Our target is a small ubiquitin-related modifier 2-A-like protein from the aphid Myzus persicae, a member of the SUMO family. The site we are looking at is a stretch of beta sheet and the helix beside it, where aromatic side chains lie among lysines and arginines.

Here is the target sequence: MADSEVDTSTSCVQPVVSLKIILKVRTPDGMFMYFKIARATPLGKLMQKYCERYILELTNVIFRFNGRRVATTDTAASLNMEDGDIIQVYHTSRLQHI

The binder is a nanobody of 120 residues, which starts out as: QVKLQQSGGGLVQPGGSLRLSCAASESTSDDVINGWYRQAPGNQRELVATIRSGRPPNYADSVKGRFTISRDNAKNTVYLQMNNLEPGDTAVYYCNLADFGDSIAAPRYWGQGTQVTVSS

Every structure and every judgment about binding that follows is predicted by computation, and none is measured. Residues are numbered consecutively along each chain, with no antibody numbering scheme.

In the starting model, the binder's CDR3 loop runs along a target strand, with Ile104 and Ala106 making backbone hydrogen bonds to the target's Lys36 and Tyr34. CDR1 adds a salt bridge from Asp31 to that same lysine, and the framework meets the target's N-terminal tail. At each step, a script makes one or more replacements in the binder, and we compare the result with the parent sequence, meaning the best design so far.

We begin with Arg108Pro, near the end of CDR3, which scores below the parent sequence. The arginine forms a salt bridge with the target's Glu5 and lies against its Phe32 and Tyr34. Proline only grazes Phe32, and the binder shifts on the target. Its short ring probably offers too little in place of what is lost.

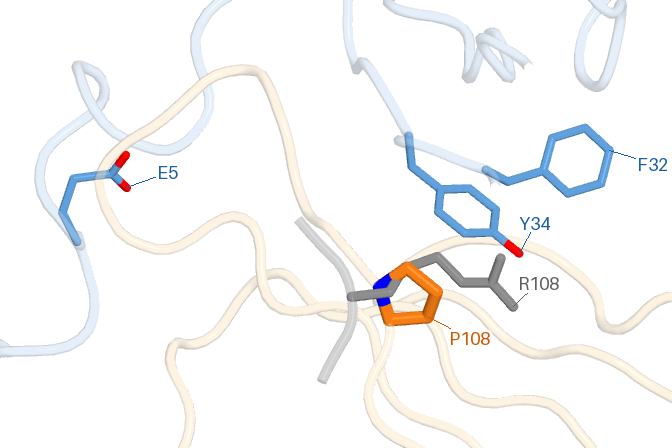
Arg108Pro is shown near target Glu5, Phe32 and Tyr34, with the old side chain in gray, the new one in orange and the target's residues in blue. Throughout, dashed lines are the polar contacts of just the one model drawn; some don't hold up in repeat predictions, and the text doesn't count them.

At the same position, Arg108Asn is predicted to improve binding. Asparagine also gives up the salt bridge, and the binder again shifts, but it stays against the target's Phe32 and Tyr34 and forms a hydrogen bond to the Phe32 backbone. A compact amide seems to suit this exposed stretch of strand. Asn108 is carried forward.

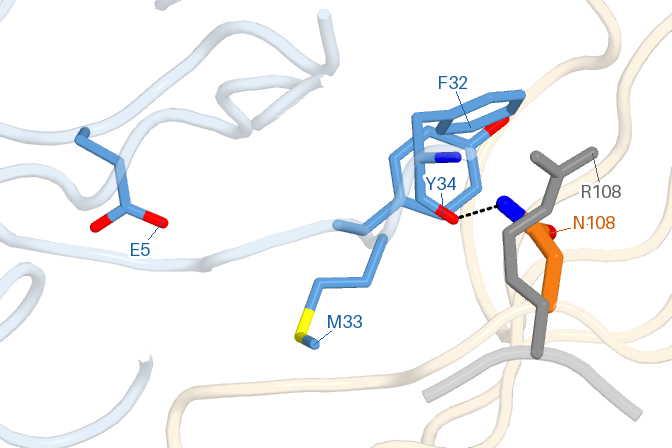
Arg108Asn is shown with target Glu5, Phe32, Met33 and Tyr34.

Next come Ile104Glu and Ala106Leu in CDR3, and predicted affinity is far lower. In the parent sequence, both positions bond to the target's backbone, and Ile104 rests against the target's Phe35, Lys45 and Lys49. The variant cannot be placed reliably. Glutamate might look attractive beside lysines, but their long hydrocarbon stems may favor a nonpolar neighbor. Either replacement could be responsible.

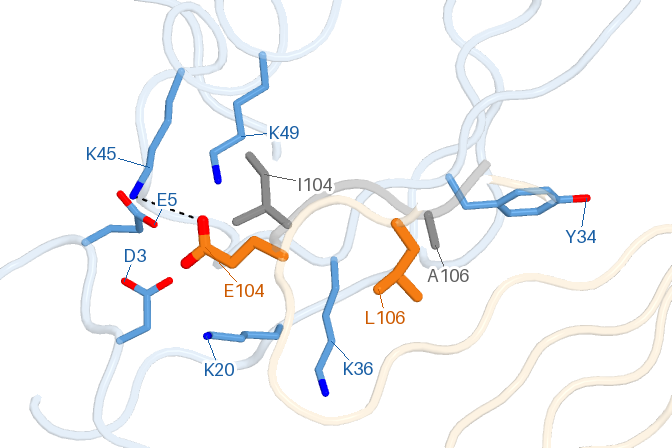
Ile104Glu and Ala106Leu appear with target residues including Tyr34, Lys36, Lys45 and Lys49.

Pairing Arg52Leu in CDR2 with Ser103Gly in CDR3 is predicted to destabilize the complex greatly. Leucine removes a positive charge close to the target's Lys36, but keeps little of the arginine's contact with target Ile22. Glycine loses the serine's faint contacts and may loosen the loop. The binder shifts, and although its Arg55 gains a salt bridge to target Asp83, its Asn108 no longer rests on target Phe32.

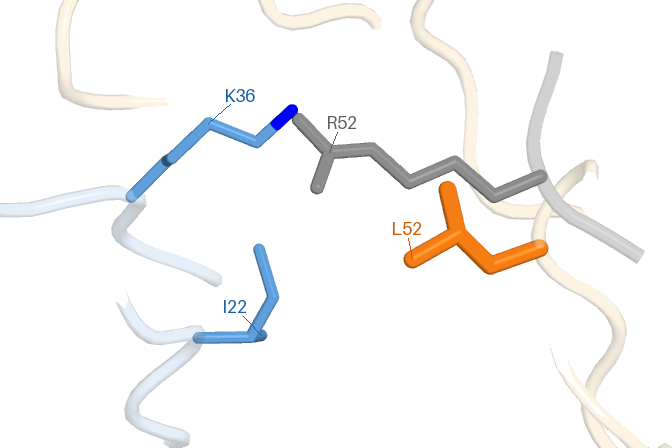
Arg52Leu is shown beside target Ile22 and Lys36.

Now take Ala105Leu alone, in the middle of CDR3. It scores far below the parent sequence. Alanine sets its methyl group against the target's Phe35, whereas the leucine variant has no dependable binding arrangement. A reasonable inference is that, with this loop as it stands, there is little room here between strand and helix.

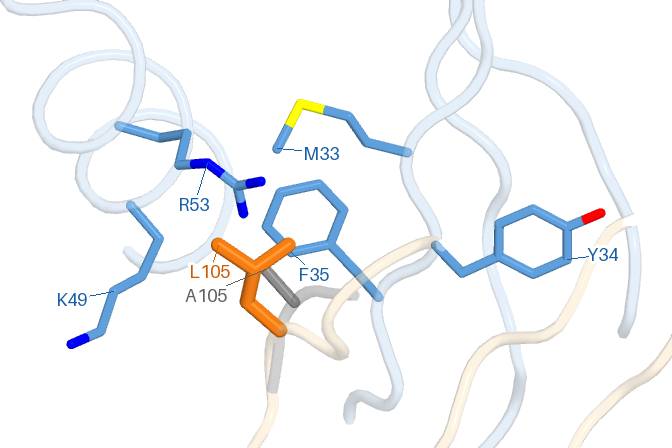
Ala105Leu is drawn among target Met33, Tyr34, Phe35, Lys49 and Arg53.

With Phe100Trp and Ile104Leu, both in CDR3, predicted affinity is much lower. Phe100 is a well-connected residue, touching the target's Ile22, Tyr34, Phe35 and Lys36, and Ile104 shares the contact with Phe35. The variant's position is too uncertain to read contacts from. Both replacements remain hydrophobic, which suggests that shape matters at one or both places.

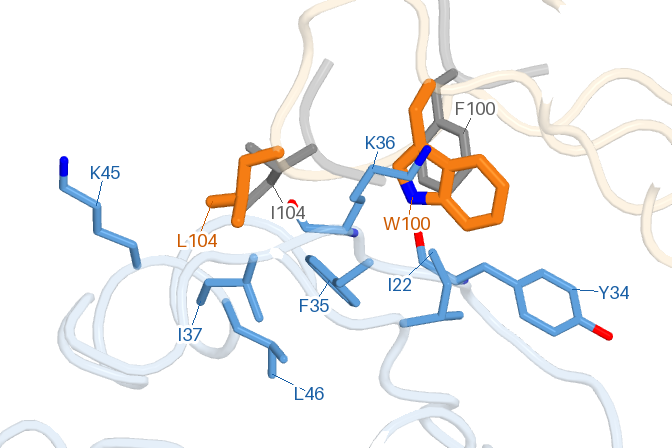
Phe100Trp and Ile104Leu appear with target residues including Ile22, Tyr34, Phe35, Lys36 and Lys45.

The following step combines Ala98Leu, Ala106Phe and Pro107Ile in CDR3, and is predicted to impair binding severely. In the parent sequence, Ala98 touches the target's Tyr34, Ala106 bonds to that residue's backbone, and Pro107 leans on target Arg53. No convincing complex emerges for the variant. Added bulk could disturb the strand pairing, though we cannot single out a replacement.

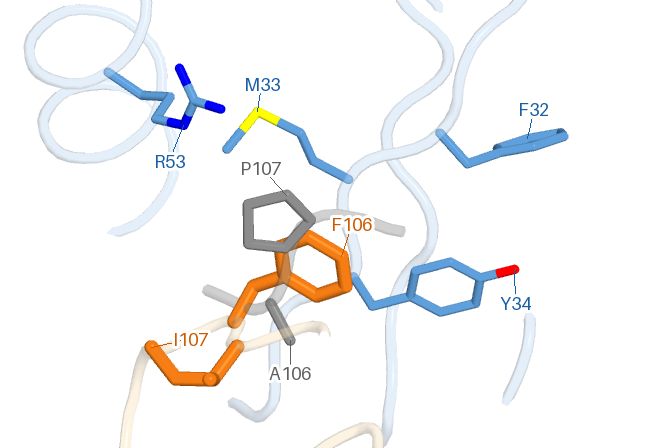
Ala106Phe and Pro107Ile are shown with target Phe32, Met33, Tyr34 and Arg53.

Ile104Phe, on its own, scores far below the parent sequence. Like isoleucine, phenylalanine lies against the target's Phe35, Lys45 and Lys49 and keeps the backbone bond to Lys36. The binder even gains a salt bridge from Arg55 to target Asp83 and a contact from Ala105 to target Lys49. The contacts do not explain this result.

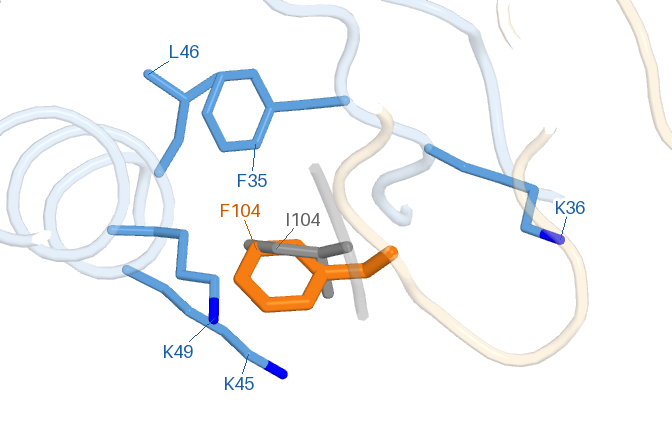
Ile104Phe is drawn with target Phe35, Lys36, Lys45, Leu46 and Lys49.

Asp31Phe in CDR1 and Ala105Phe in CDR3 are together predicted to destabilize the complex strongly. The first removes the charge that pairs with the target's Lys36, and the second puts a ring where a methyl group meets target Phe35. Either could plausibly hurt, and the variant yields no trustworthy model to inspect.

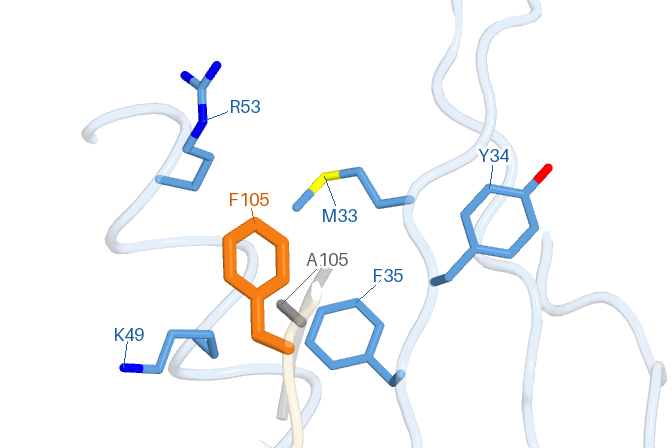
Ala105Phe appears among target Met33, Tyr34, Phe35, Lys49 and Arg53.

For Phe100Tyr, Ile104Tyr and Asn108Ile in combination, predicted affinity is far lower. The tyrosines bring hydroxyl groups into the nonpolar contacts around the target's Phe35, while isoleucine has no side-chain amide to offer the backbone of target Phe32. These are only possible causes, since the binder's placement is unresolved.

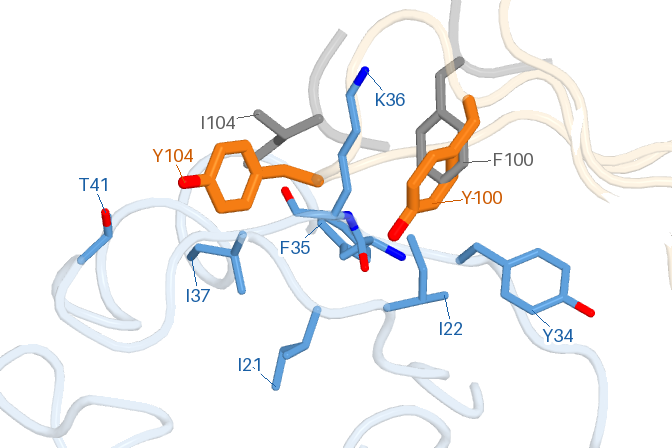
Phe100Tyr and Ile104Tyr are overlaid on the parent's pose, near target residues including Ile22, Tyr34, Phe35 and Lys36.

Then we have Pro56Ala in CDR2 with Ala105Ile in CDR3, a pair that scores far below the parent sequence. Pro56 makes no lasting contact with the target, though it may shape its loop, and Ala105 sits on target Phe35. The variant finds no reliable fit. Crowding at position 105 would agree with the earlier leucine result.

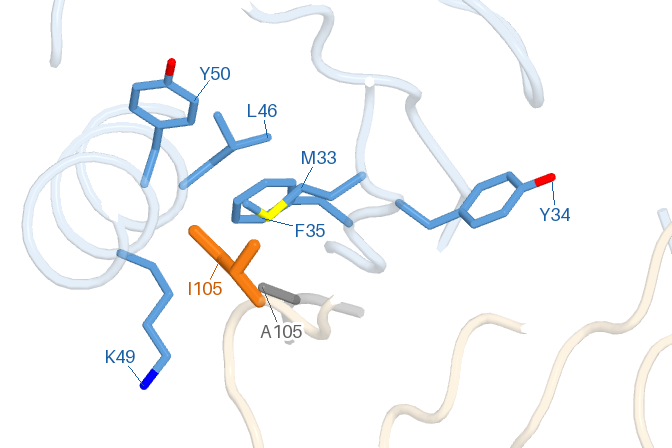
Ala105Ile is overlaid on the parent's pose, with the target's Met33, Tyr34, Phe35, Leu46, Lys49 and Tyr50.

Making Arg55Ala in CDR2 along with Asn108Gln is predicted to impair binding greatly. Neither residue at position 55 holds a steady contact here. Glutamine keeps the bond to the backbone of target Phe32 and the contact with Tyr34, but no longer nestles against Phe32. The framework gains contacts with the target's Asp29, Met31 and Phe32, while binder Ile104 comes away from target Phe35. Perhaps the longer amide nudges CDR3 out of place.

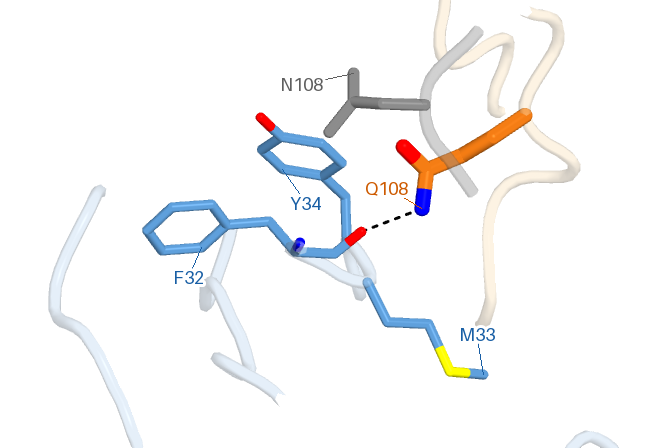
Asn108Gln is shown alongside target Phe32, Met33 and Tyr34.

The next step combines Arg52Ile, Ile104Phe and Pro107Trp, and it scores above the parent sequence. Ile52 keeps the contact with target Ile22 without putting a positive charge near Lys36. Phe104 has the same partners as isoleucine, and Trp107 takes over from proline against target Arg53, where an aromatic face is a natural partner for the cation.

Elsewhere, the binder's Gln44 and Leu47 meet the target's Asp29 and Phe32, and Arg55 pairs with target Asp83, although Asn108 loses its close fit against Phe32. Remember that Ile104Phe alone scores far lower, so its companions apparently offset it or change its setting. All three replacements enter the parent sequence.

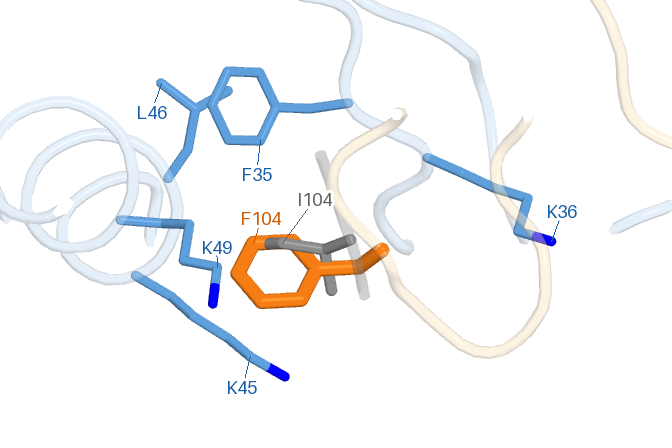
Ile104Phe appears with target Phe35, Lys36, Lys45, Leu46 and Lys49.

With Thr50Tyr in CDR2 and Phe104Trp in CDR3, predicted affinity is higher. Threonine only brushes the target's Lys24 and Tyr34, whereas tyrosine lies along Lys24 and forms a hydrogen bond with it. Tryptophan keeps the phenylalanine's contacts and extends to Leu46 in the target's helix. The binder's Ile33 and Phe100 lose touch with target Ile22. Longer reach at either position may explain the gain, and both replacements are kept.

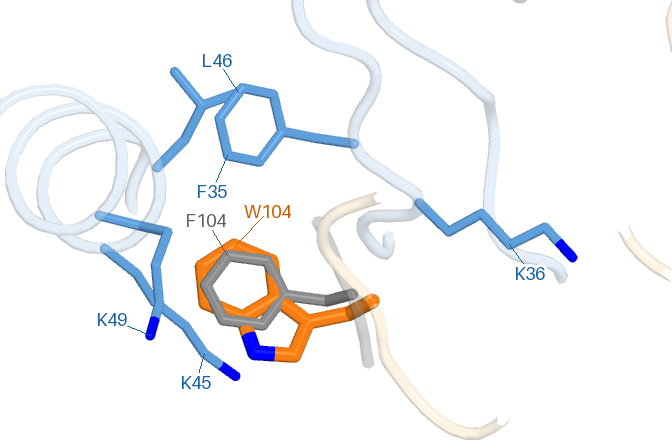
Phe104Trp is shown among target Phe35, Lys36, Lys45, Leu46 and Lys49.

Ile52Met and Ala106Tyr together score far below this new parent sequence. Before the change, Ile52 touches the target's Ile22, and the backbone of Ala106 bonds to both Tyr34 and Arg53 of the target. Afterward, the complex cannot be modelled with confidence. A large ring at 106 may disrupt those bonds, though methionine could contribute too.

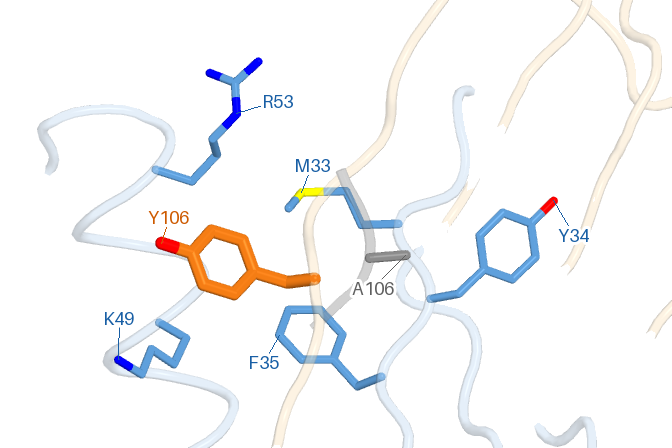
Ala106Tyr is drawn with target Met33, Tyr34, Phe35, Lys49 and Arg53.

Trp104Phe with Ala105Leu is predicted to destabilize the complex substantially. Phenylalanine gives up the contact with target Leu46. Leucine touches more of the target than alanine does, reaching Met33, Phe35, Lys49 and Arg53, but its backbone bond to Arg53 disappears. So do the hydrogen bonds from binder Tyr50, Ala106 and Asn108 to target Lys24, Arg53 and Phe32, respectively. The extra contact seems to come at the cost of the surrounding polar network.

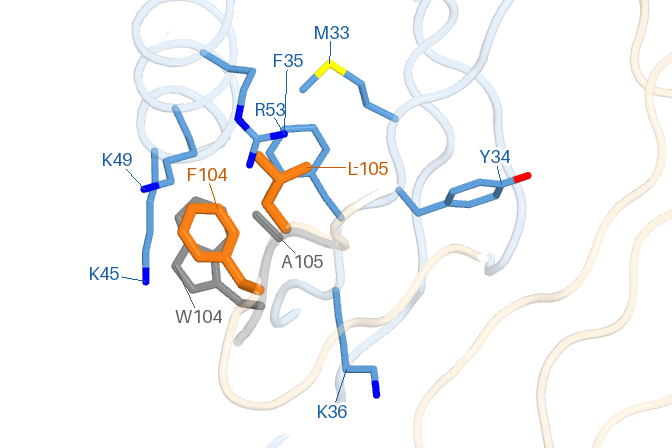
Trp104Phe and Ala105Leu appear with target residues including Met33, Phe35, Lys45, Lys49 and Arg53.

When Ile52Arg accompanies the same Trp104Phe and Ala105Leu, predicted affinity is again far lower than that of the parent sequence. This time there is no credible placement of the binder. Arginine may bring back the repulsion with the target's Lys36, on top of the changes around target Phe35.

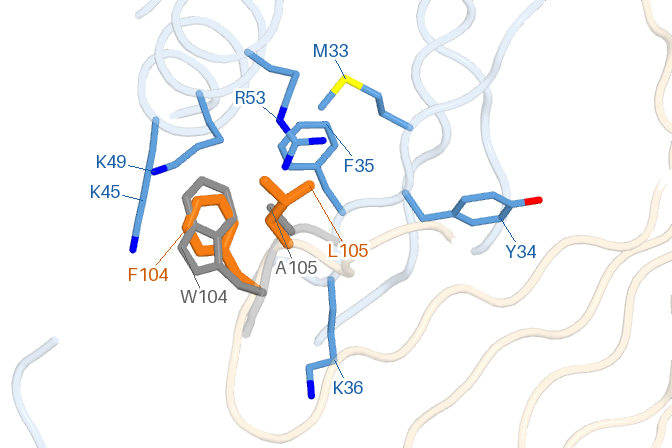
Trp104Phe and Ala105Leu are shown with target residues including Tyr34, Phe35, Lys36, Lys49 and Arg53.

Now consider Ile33Val in CDR1, with Trp104Ser and Ala105Leu. This variant scores below the parent sequence, though less steeply. Valine preserves the contact with target Tyr34. Serine keeps the backbone bond to target Lys36 but loses the tryptophan's contacts with Phe35 and the helix. Leucine meets the target's Met33, Phe35 and Arg53 without the backbone bond to Arg53, and binder Phe100 regains target Ile22. A small neighbor at 104 may make leucine easier to accommodate.

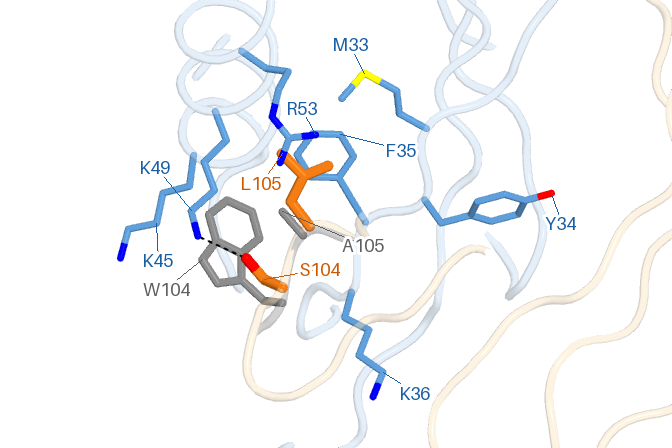
Trp104Ser and Ala105Leu are drawn with target residues including Met33, Phe35, Lys36, Lys45 and Arg53.

Tyr50Thr and Arg55Lys in CDR2, together with Phe100Leu, are predicted to impair binding sharply. In the parent sequence, Tyr50 bonds to target Lys24, Arg55 pairs with target Asp83, and Phe100 covers the target's Tyr34, Phe35 and Lys36. Each new side chain is smaller and may fall short of its partners, but the model is too uncertain to show that.

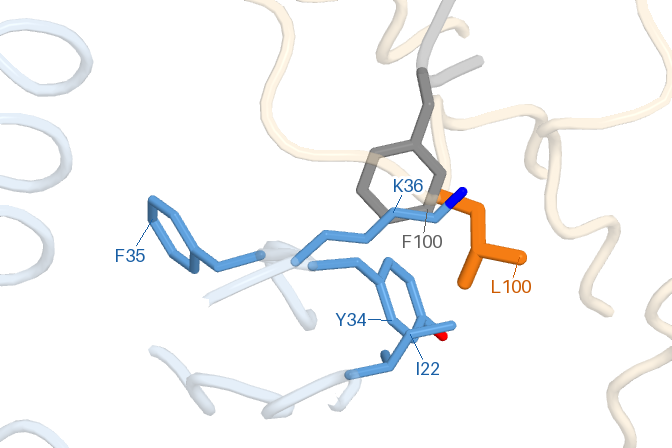
Phe100Leu is overlaid on the parent's pose, beside target Ile22, Tyr34, Phe35 and Lys36.

The best design, then, carries Thr50Tyr, Arg52Ile, Ile104Trp, Pro107Trp and Arg108Asn. It scores far above the starting nanobody, and its interface is predicted with confidence.

Its sequence is: QVKLQQSGGGLVQPGGSLRLSCAASESTSDDVINGWYRQAPGNQRELVAYIISGRPPNYADSVKGRFTISRDNAKNTVYLQMNNLEPGDTAVYYCNLADFGDSWAAWNYWGQGTQVTVSS

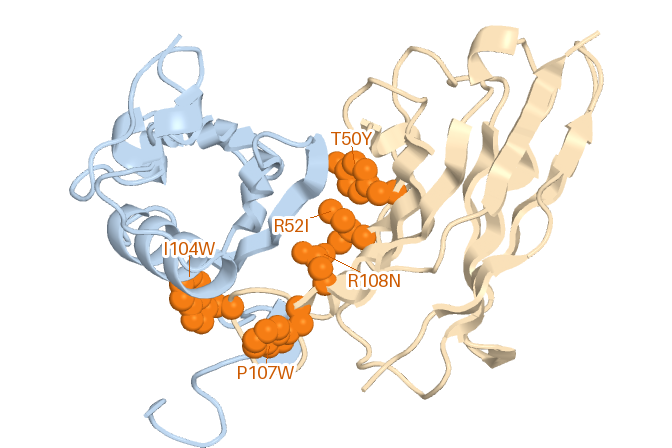
The whole final complex is shown with the target in pale blue, the binder in pale orange and the side chains that differ from the start as orange spheres.

So what does this target want from a binder? The predictions favor a CDR3 that lies closely along the target strand from Phe32 to Lys36, held by backbone bonds from binder positions 104 and 106 and by a short amide at 108. Asn108 is the only gain traced to a single replacement. Around it, they favor aromatic side chains in the binder: Phe100 over the strand, Trp104 between strand and helix, and Trp107 against target Arg53. The tryptophans arrive with other changes, so their individual worth is uncertain.

At the edges, the favored binder has an acidic Asp31 for target Lys36, an uncharged Ile52 on target Ile22, Tyr50 reaching target Lys24, and Arg55 paired with target Asp83. Its framework residues Tyr37, Gln44, Arg45, Leu47 and Trp110 cover the target's Pro28, Asp29, Met31 and Phe32.

The predictions argue against enlarging the binder's Ala105 or Ala106 and against replacing Phe100. Every such variant scores lower, although only position 105 is tested alone. They also caution against assuming that a ring at 104 helps in every setting, or that more contact means higher predicted affinity. What they favor is small residues where the backbones meet, with large ones on either side.